# A nanobody against the Rho-binding antiterminator

The target is the Rho-binding antiterminator from Undibacterium.

Target sequence: MNNTPENTYRSVNCEFHDVLEALATRRQRCVLVYLAEDGSTQTCEALITDVYAKAGADYLRLDNASELRLDRLLQVDGERPEQFELRFPNR

Starting nanobody, numbered sequentially along the chain: QVQLVESGGGLVQAGGSLRLSCAASGSIFSIALMGWYRQAPGKQRELVAVITAGGRAFYADSVEGRSTISSDNAKNTVYLQLSSLKPEDTAVYYCNAQVLDPRNPTILDEYWGQGTQVTVSS

This is the structural model for those sequences.
């Protein structure tokens, strides 16, 4: 699969990114709702162990070793990424 | 409660295009994700495309480059534009909406439309 505009990563709002980094720094378990590769929505409780950039996209590492691209997150502890776009309009 | 109404399906020649529409009504403010799935006879239902409330779109490999999902928030409607259609795209296409419960945001409710038939002739 080529990296086309339809599936190209778009960075999340900086304030939402900061929430994720804060959870990781505090070692605070959180509830994540995310879009899985098969198109299903999944919910898990996990510890974010790292937030990092790779190949032009940003990711979470979870304590079960799984990796999530940030733009697949639908909600973290009740915070939705699109709500940050409204409160903290970004560049 | 969310109701989904699909339209736009039909018979089309290979190489042609169709635009599917899905209008959402009811308790729509908590919709986190809307999308399109399809099911051909004898096959499992598969993802075609989804769009988040924030406007981020994701596509299955089988339709990447030949489809565009978009939303019109004023009409609470999501569109799937299919182009360069092939006989393999023949299926019933279903609209899907995924909703967070406002009282318990860790619970995700899921709603489906009744489906619209797309038939691509060679």
């Amino acid at each position: 699969m080529n990296n086309t505009p339809e599936n190209t990563y778009r960075s999340v709002n900086c304030e939402f990114h900061d929430v994720l980094e804060a959870l990781a720094t505090r070692r605070q378990r959180c509830v994540l709702v995310y879009l899985a590769e098969d198109g299903s929505t999944q919910t898990c409780e996990a510890l974010i162990t790292d937030v990092y950039a790779k190949a032009g996209a940003d990711y979470l590492r979870l304590d079960n070793a799984s990796e999530l691209r940030l733009d697949r997150l639908l909600q973290v502890d009740g915070e939705r990424p699109e709500q940050f776009e409204l409160r903290f309009p970004n560049r | 409660q969310v109701q989904l109404v699909e339209s736009g399906g039909g018979l089309v020649q290979a190489g042609g295009s169709l635009r599917l529409s899905c209008a959402a009504s009811g308790s729509i403010f908590s919709i986190a994700l809307m999308g399109w799935y399809r099911q051909a006879p004898g096959k499992q239902r598969e993802l075609v495309a989804v769009i988040t409330a924030g406007g981020r779109a994701f596509y299955a490999d089988s339709v990447e480059g030949r489809s565009t999902i978009s939303s019109d928030n004023a009409k609470n409607t999501v569109y799937l534009q299919l182009s360069s259609l092939k006989p393999e795209d023949t299926a019933v296409y279903y609209c899907n909406a995924q909703v967070l419960d406002p009282r318990n945001p860790t619970i995700l409710d899921e709603y489906w439309g009744q489906g619209t038939q797309v038939t691509v002739s060679s």

All structures here are computed, and each effect on binding is inferred from those models rather than measured.

## CDR3 position 106

The first mutant changes T to S at binder position 106, and the predicted verdict is essentially unchanged binding. Serine rests against target V31 just as threonine does, so the extra methyl group seems dispensable. The starting design remains the reference, the best design so far, on which each mutant is built.

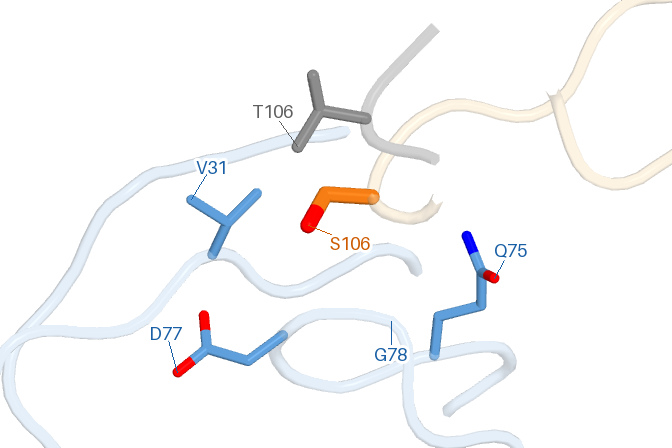
T to S at position 106 near target V31, Q75 and D77, with the old side chain gray, the new one orange and target residues blue. Throughout, dashed lines are the polar contacts of just the one model drawn; the text follows the consensus of the predictions, so the two can differ.

Bearing T to Y at position 106, the binder is predicted to bind more strongly. The larger ring keeps target V31 and reaches T43. Next door, binder P105 now packs against V31 and makes a backbone hydrogen bond to T43. Tyrosine probably helps seat the loop on these target strands. This mutant becomes the reference.

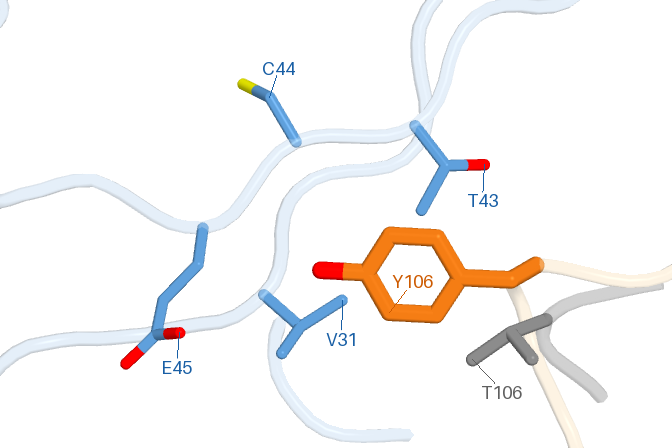
T to Y at position 106, with target V31, T43, C44 and E45.

## CDR2 position 56 and CDR3 position 105

With the reference as baseline, R to F at position 56 lowers predicted affinity. Arginine, despite lying near the like-charged target R10, hydrogen-bonds to the backbone of R10 and S11 and forms a salt bridge with E85. Phenylalanine can do neither. The pose shifts, and the new ring takes over target L35, D71 and R72 from binder F58. R56 stays for now.

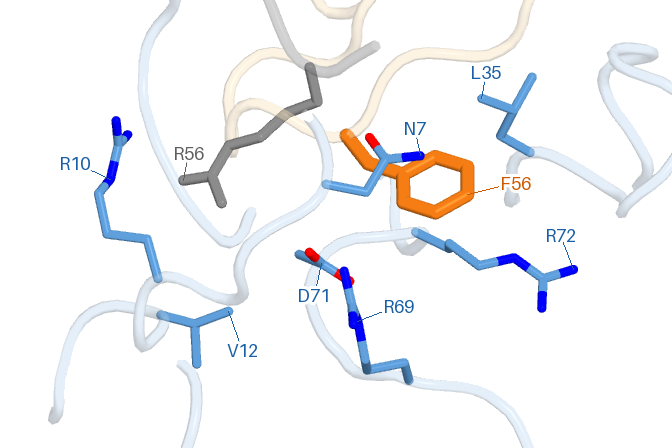
R to F at position 56, with target R10, L35, D71 and R72.

P to L at position 105 is expected to lower affinity sharply. Proline's contacts with target V31 and T43 give way to a backbone hydrogen bond to Q75, and binder Y106 also loses T43. The rigid proline ring may be what shapes the loop for this surface, and it is retained.

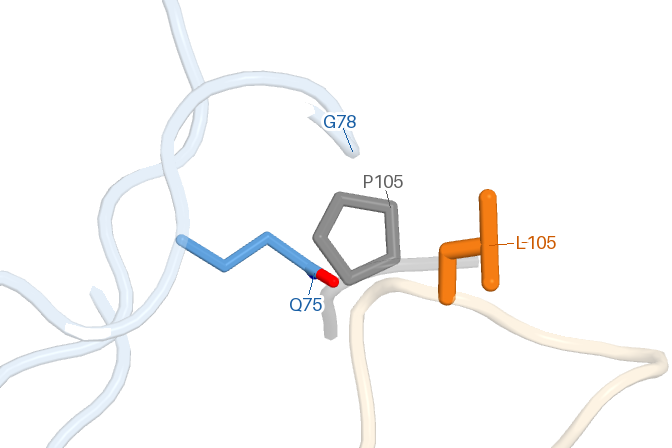
P to L at position 105, with target Q75 and G78.

## Across the three loops

For L to R at position 33 with L to V at position 108, the computed effect is strongly unfavorable. In the reference, binder L33 in CDR1 grazes target L35 and T41, while L108 in CDR3 lies against T41. The mutant yields no reliable pose. A charge beside hydrophobic L35 could be costly, but the two changes cannot be separated, and both are dropped.

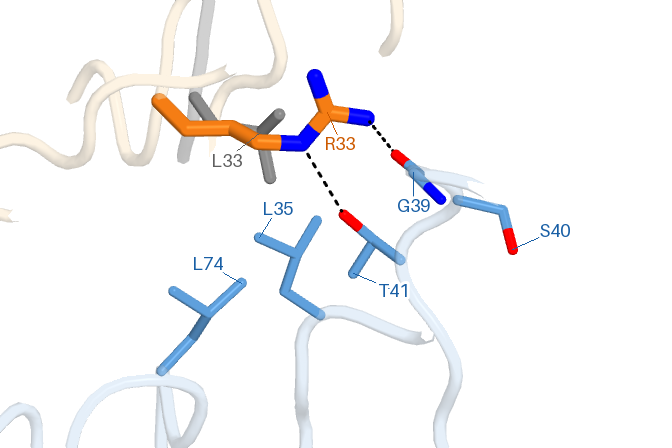
L to R at position 33, with target L35, T41 and L74.

The predicted verdict on F to E at position 58 with Q to N at position 98 is greatly reduced binding. Binder F58 normally covers target L35, D71 and R72, and Q98 hydrogen-bonds to T41. The mutant cannot be placed with confidence. Glutamate might be repelled by D71, or asparagine might fall short of T41. Neither is kept.

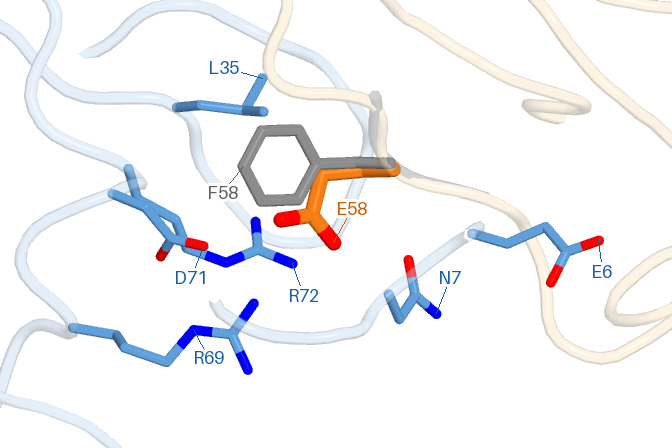
F to E at position 58, with target L35, R69, D71 and R72.

Carrying A to R at position 53 and Y to H at position 59, the binder is modelled to bind less strongly. Alanine fits against target E82, whereas arginine ends up near the like-charged R80. Histidine loses tyrosine's backbone hydrogen bond to target N7 and only skims T4, P5 and N7. The pose moves, and either CDR2 change could be responsible. The reference stands.

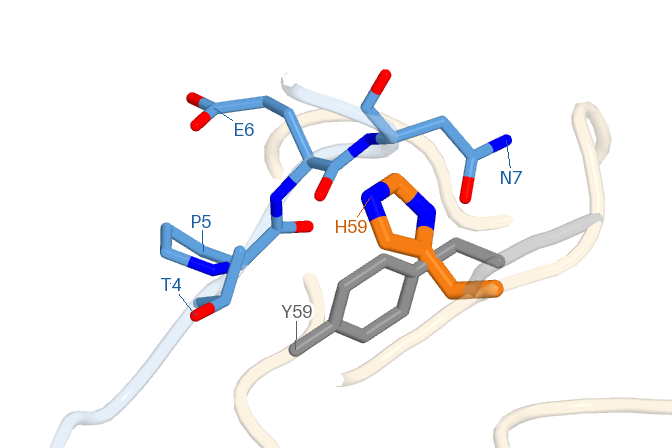
Y to H at position 59, with target T4, P5, E6 and N7.

Relative to the reference, G to N at position 54 keeps predicted affinity near baseline. Glycine hardly meets target R10 and E82, while asparagine packs against E82 and E85 and hydrogen-bonds to E85. The added contacts do not explain the flat result, and the change is not adopted.

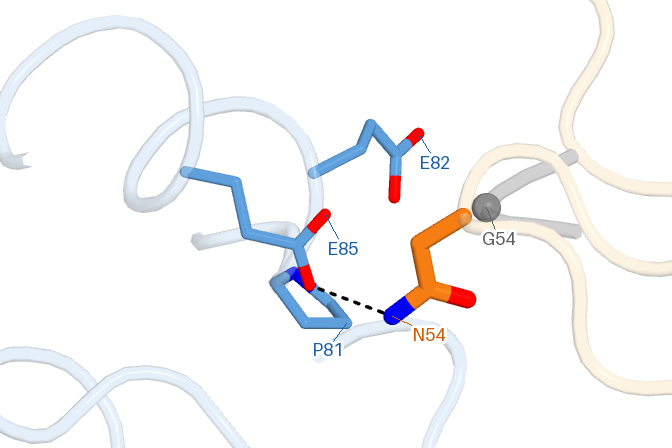
G to N at position 54, with target P81, E82 and E85.

## CDR3 position 105

P to S at position 105 is expected to weaken binding greatly. Like leucine, serine gives up target V31 and T43 for a backbone hydrogen bond to Q75. A small polar residue and a larger hydrophobic one behave alike, which suggests that proline's backbone constraint matters. Serine is set aside.

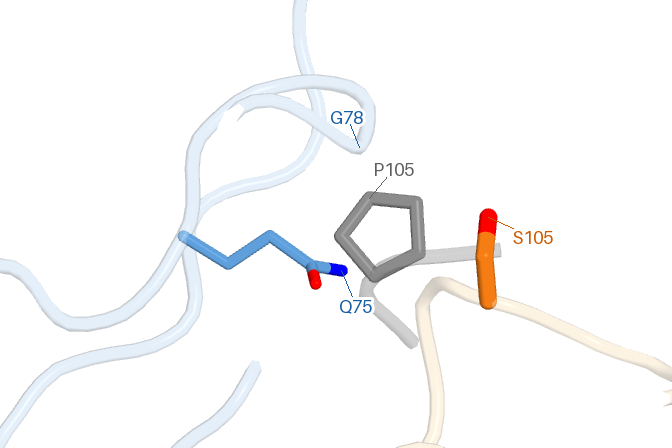
P to S at position 105, with target Q75 and G78.

For P to M at position 105, the predicted effect is unfavorable, though less severe. Methionine also leaves target V31 and T43, settling against D77, and in CDR2, binder R56 swaps target R10 for N7. A flexible side chain apparently finds other contacts without replacing those of proline, which stays.

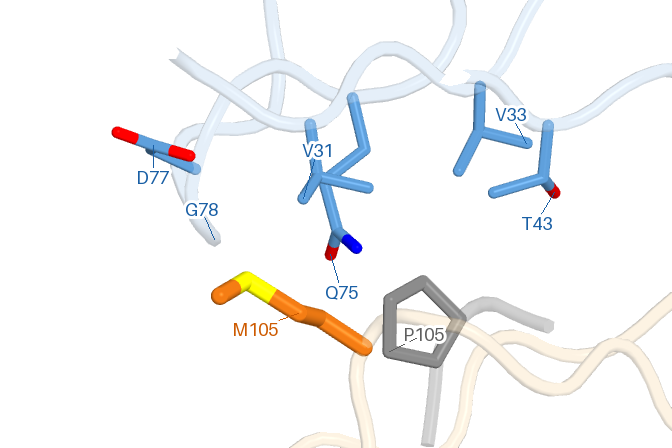
P to M at position 105, with target V31, T43, Q75 and D77.

## CDR2 and CDR3 together

The computed verdict on F to H at position 58 with Y to N at position 106 is much weaker binding. Histidine keeps target L35, D71 and R72 and adds a hydrogen bond to the D71 backbone. Asparagine keeps V31 but trades packing against T43 for a backbone hydrogen bond. Binder T52, L100 and P105 lose packing against target L74, V33 and V31, respectively. The new polar contacts seem not to repay the lost nonpolar ones, though neither change can be singled out. Both are discarded.

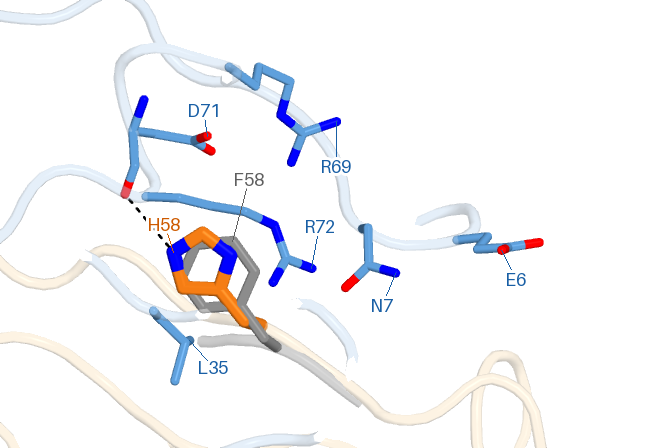
F to H at position 58, with target L35, D71 and R72.

With R to F at position 56 and L to T at position 108, the binder is predicted to bind more strongly. This time F56 lies against target R10, V12 and D71, giving up arginine's salt bridge but also its nearness to a like charge. Binder G55 gains a backbone hydrogen bond to R10. T108 hydrogen-bonds to target T41, where leucine only packed, while binder Q98 loses its bond there.

Since F56 alone is unfavorable on the same reference, T108 evidently matters in this pairing, although it is never tested alone. The double mutant becomes the reference.

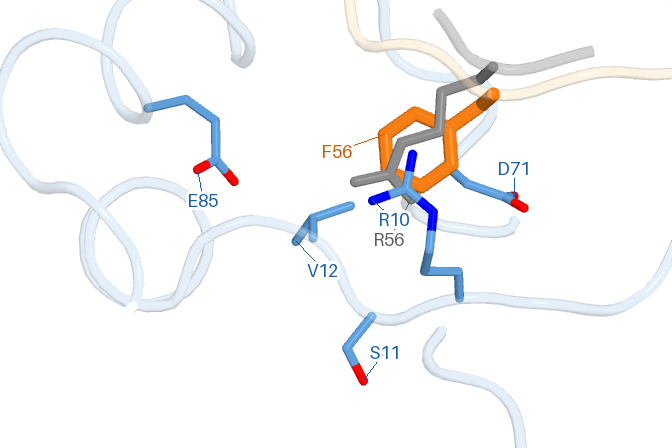
R to F at position 56, with target R10, V12, D71 and E85.

Against this baseline, G to A at position 55 with Y to W at position 106 lowers predicted affinity steeply. No dependable pose emerges. Alanine may restrict the turn through which G55 bonds to target R10, or tryptophan may be too bulky for tyrosine's place on V31 and T43. Neither goes forward.

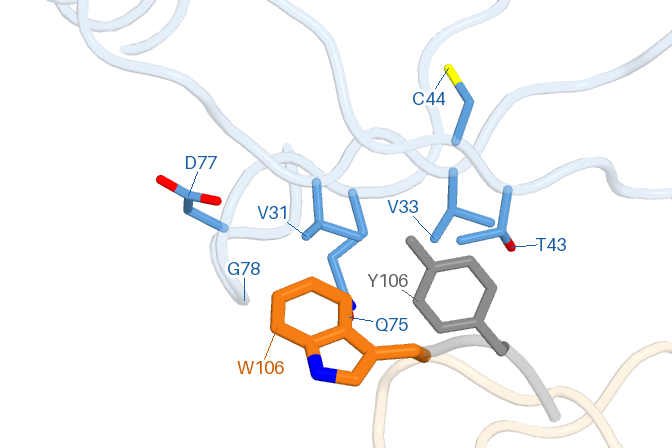
Y to W at position 106, with target V31, V33 and T43.

## CDR3 and CDR1

D to S at position 101 is expected to reduce affinity severely. Binder D101 has no consistent contact with the target, yet the mutant has no trustworthy pose. Interface contacts cannot account for this; the aspartate may support the shape of CDR3. It stays.

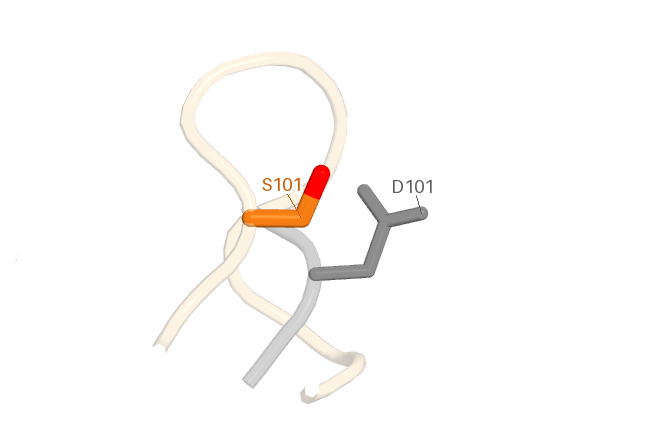
D to S at position 101, with no target residue close enough to be drawn.

For A to W at position 32 with P to L at position 105, the modelled effect is very unfavorable. Binder A32 only brushes target L74 and R80, P105 engages V31 and T43, and the mutant's placement is uncertain. Leucine at 105 is already damaging alone on an earlier reference, so little can be concluded about tryptophan. Both are dropped.

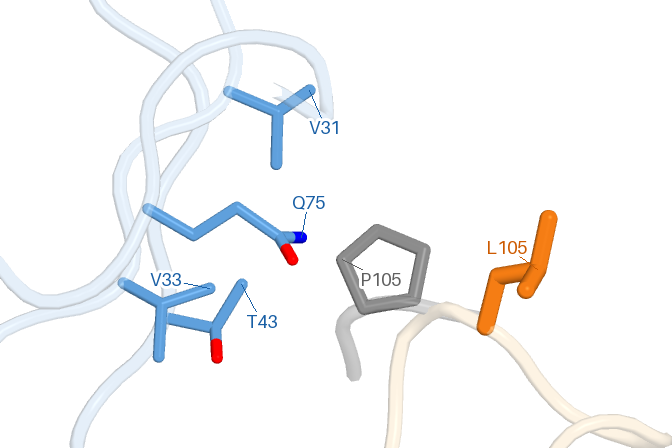
P to L at position 105, with target V31, V33, T43 and Q75.

The predicted verdict on F to S at position 29 is far weaker binding. Phenylalanine makes only glancing contact with target R80, and serine gains a backbone hydrogen bond to it. However, the pose shifts: binder I31 and M34 meet target F84, while binder G55 and F56 lose R10. F29 may brace CDR1 from within, and it is kept.

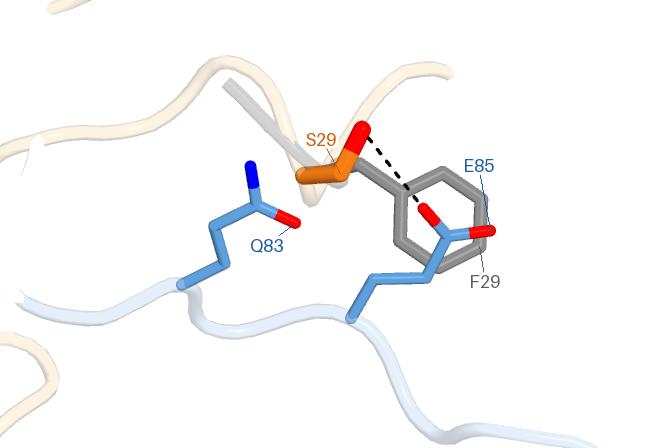
F to S at position 29, with target Q83 and E85.

## CDR2 position 54

Bearing G to E at position 54, the binder is predicted to bind much less strongly. In the current reference, G54 makes a backbone hydrogen bond to target R10. With glutamate, the complex is not modelled confidently. Repulsion from nearby target E82 is one possible cause. The change is rejected.

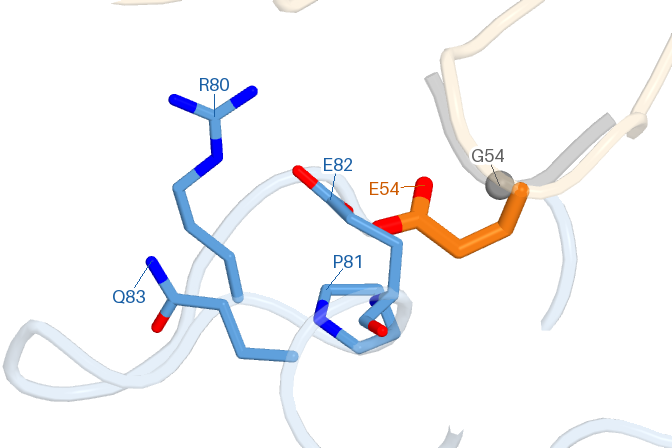
G to E at position 54, with target R80, P81 and E82.

Compared with the reference, G to K at position 54 lowers computed affinity greatly. Again no convincing pose preserves glycine's bond to target R10. Both charge signs fare badly, so the trouble is more likely a long, charged side chain in a confined spot. Lysine is not kept either.

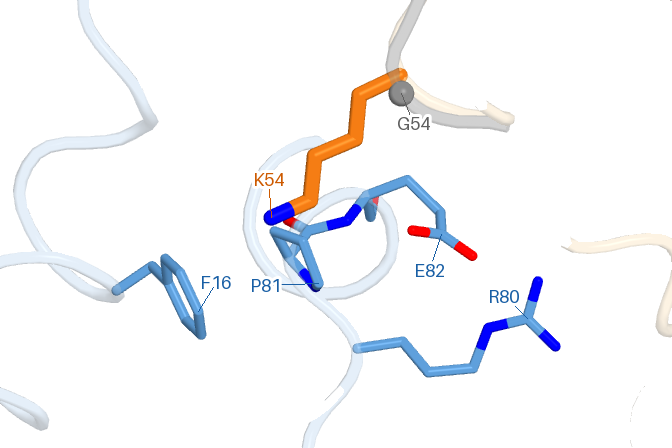
G to K at position 54, with target F16, R80, P81 and E82.

G to A at position 54 is expected to raise affinity. Alanine preserves the backbone hydrogen bond to target R10 and adds packing against P81 and E82. Binder G55 loses its bond to R10, but binder L47 and F58 gain contact with the target's N-terminus. A methyl group seems to fill the space without crowding it. This mutant becomes the reference.

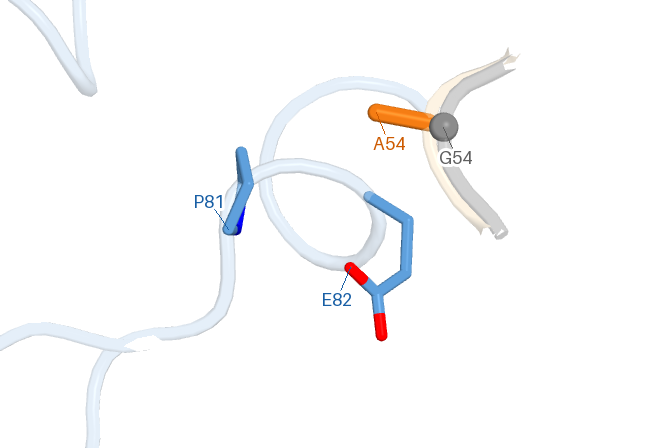
G to A at position 54, with target P81 and E82.

## What the target wants

The best design overall carries G to A at position 54, R to F at position 56, T to Y at position 106 and L to T at position 108. It is predicted to bind far better than the start, with a confidently modelled interface.

Final sequence: QVQLVESGGGLVQAGGSLRLSCAASGSIFSIALMGWYRQAPGKQRELVAVITAAGFAFYADSVEGRSTISSDNAKNTVYLQLSSLKPEDTAVYYCNAQVLDPRNPYITDEYWGQGTQVTVSS

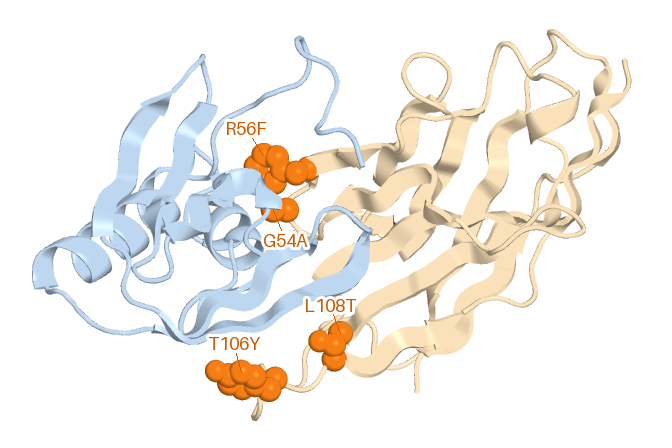
The whole final complex, with the target pale blue, the binder pale orange and the side chains that differ from the start as orange spheres.

In CDR3, the predictions favor proline at 105 and tyrosine at 106 over target V31 and T43, with threonine at 108 hydrogen-bonding to T41. In CDR2, they favor a small, uncharged residue at 54 against target P81 and E82, and phenylalanine at 56 over R10, V12 and D71, though only alongside T108. Binder F58 covers target L35, D71 and R72, and L33 and T52 cover L74, but none of these binder positions is tested alone.

The predictions argue against replacing binder P105, putting long charged side chains at 54, or changing F29 or D101 to serine despite their scant target contact. Overall, they favor close packing and preserved loop shapes over extra hydrogen bonds that come with a disturbed fit.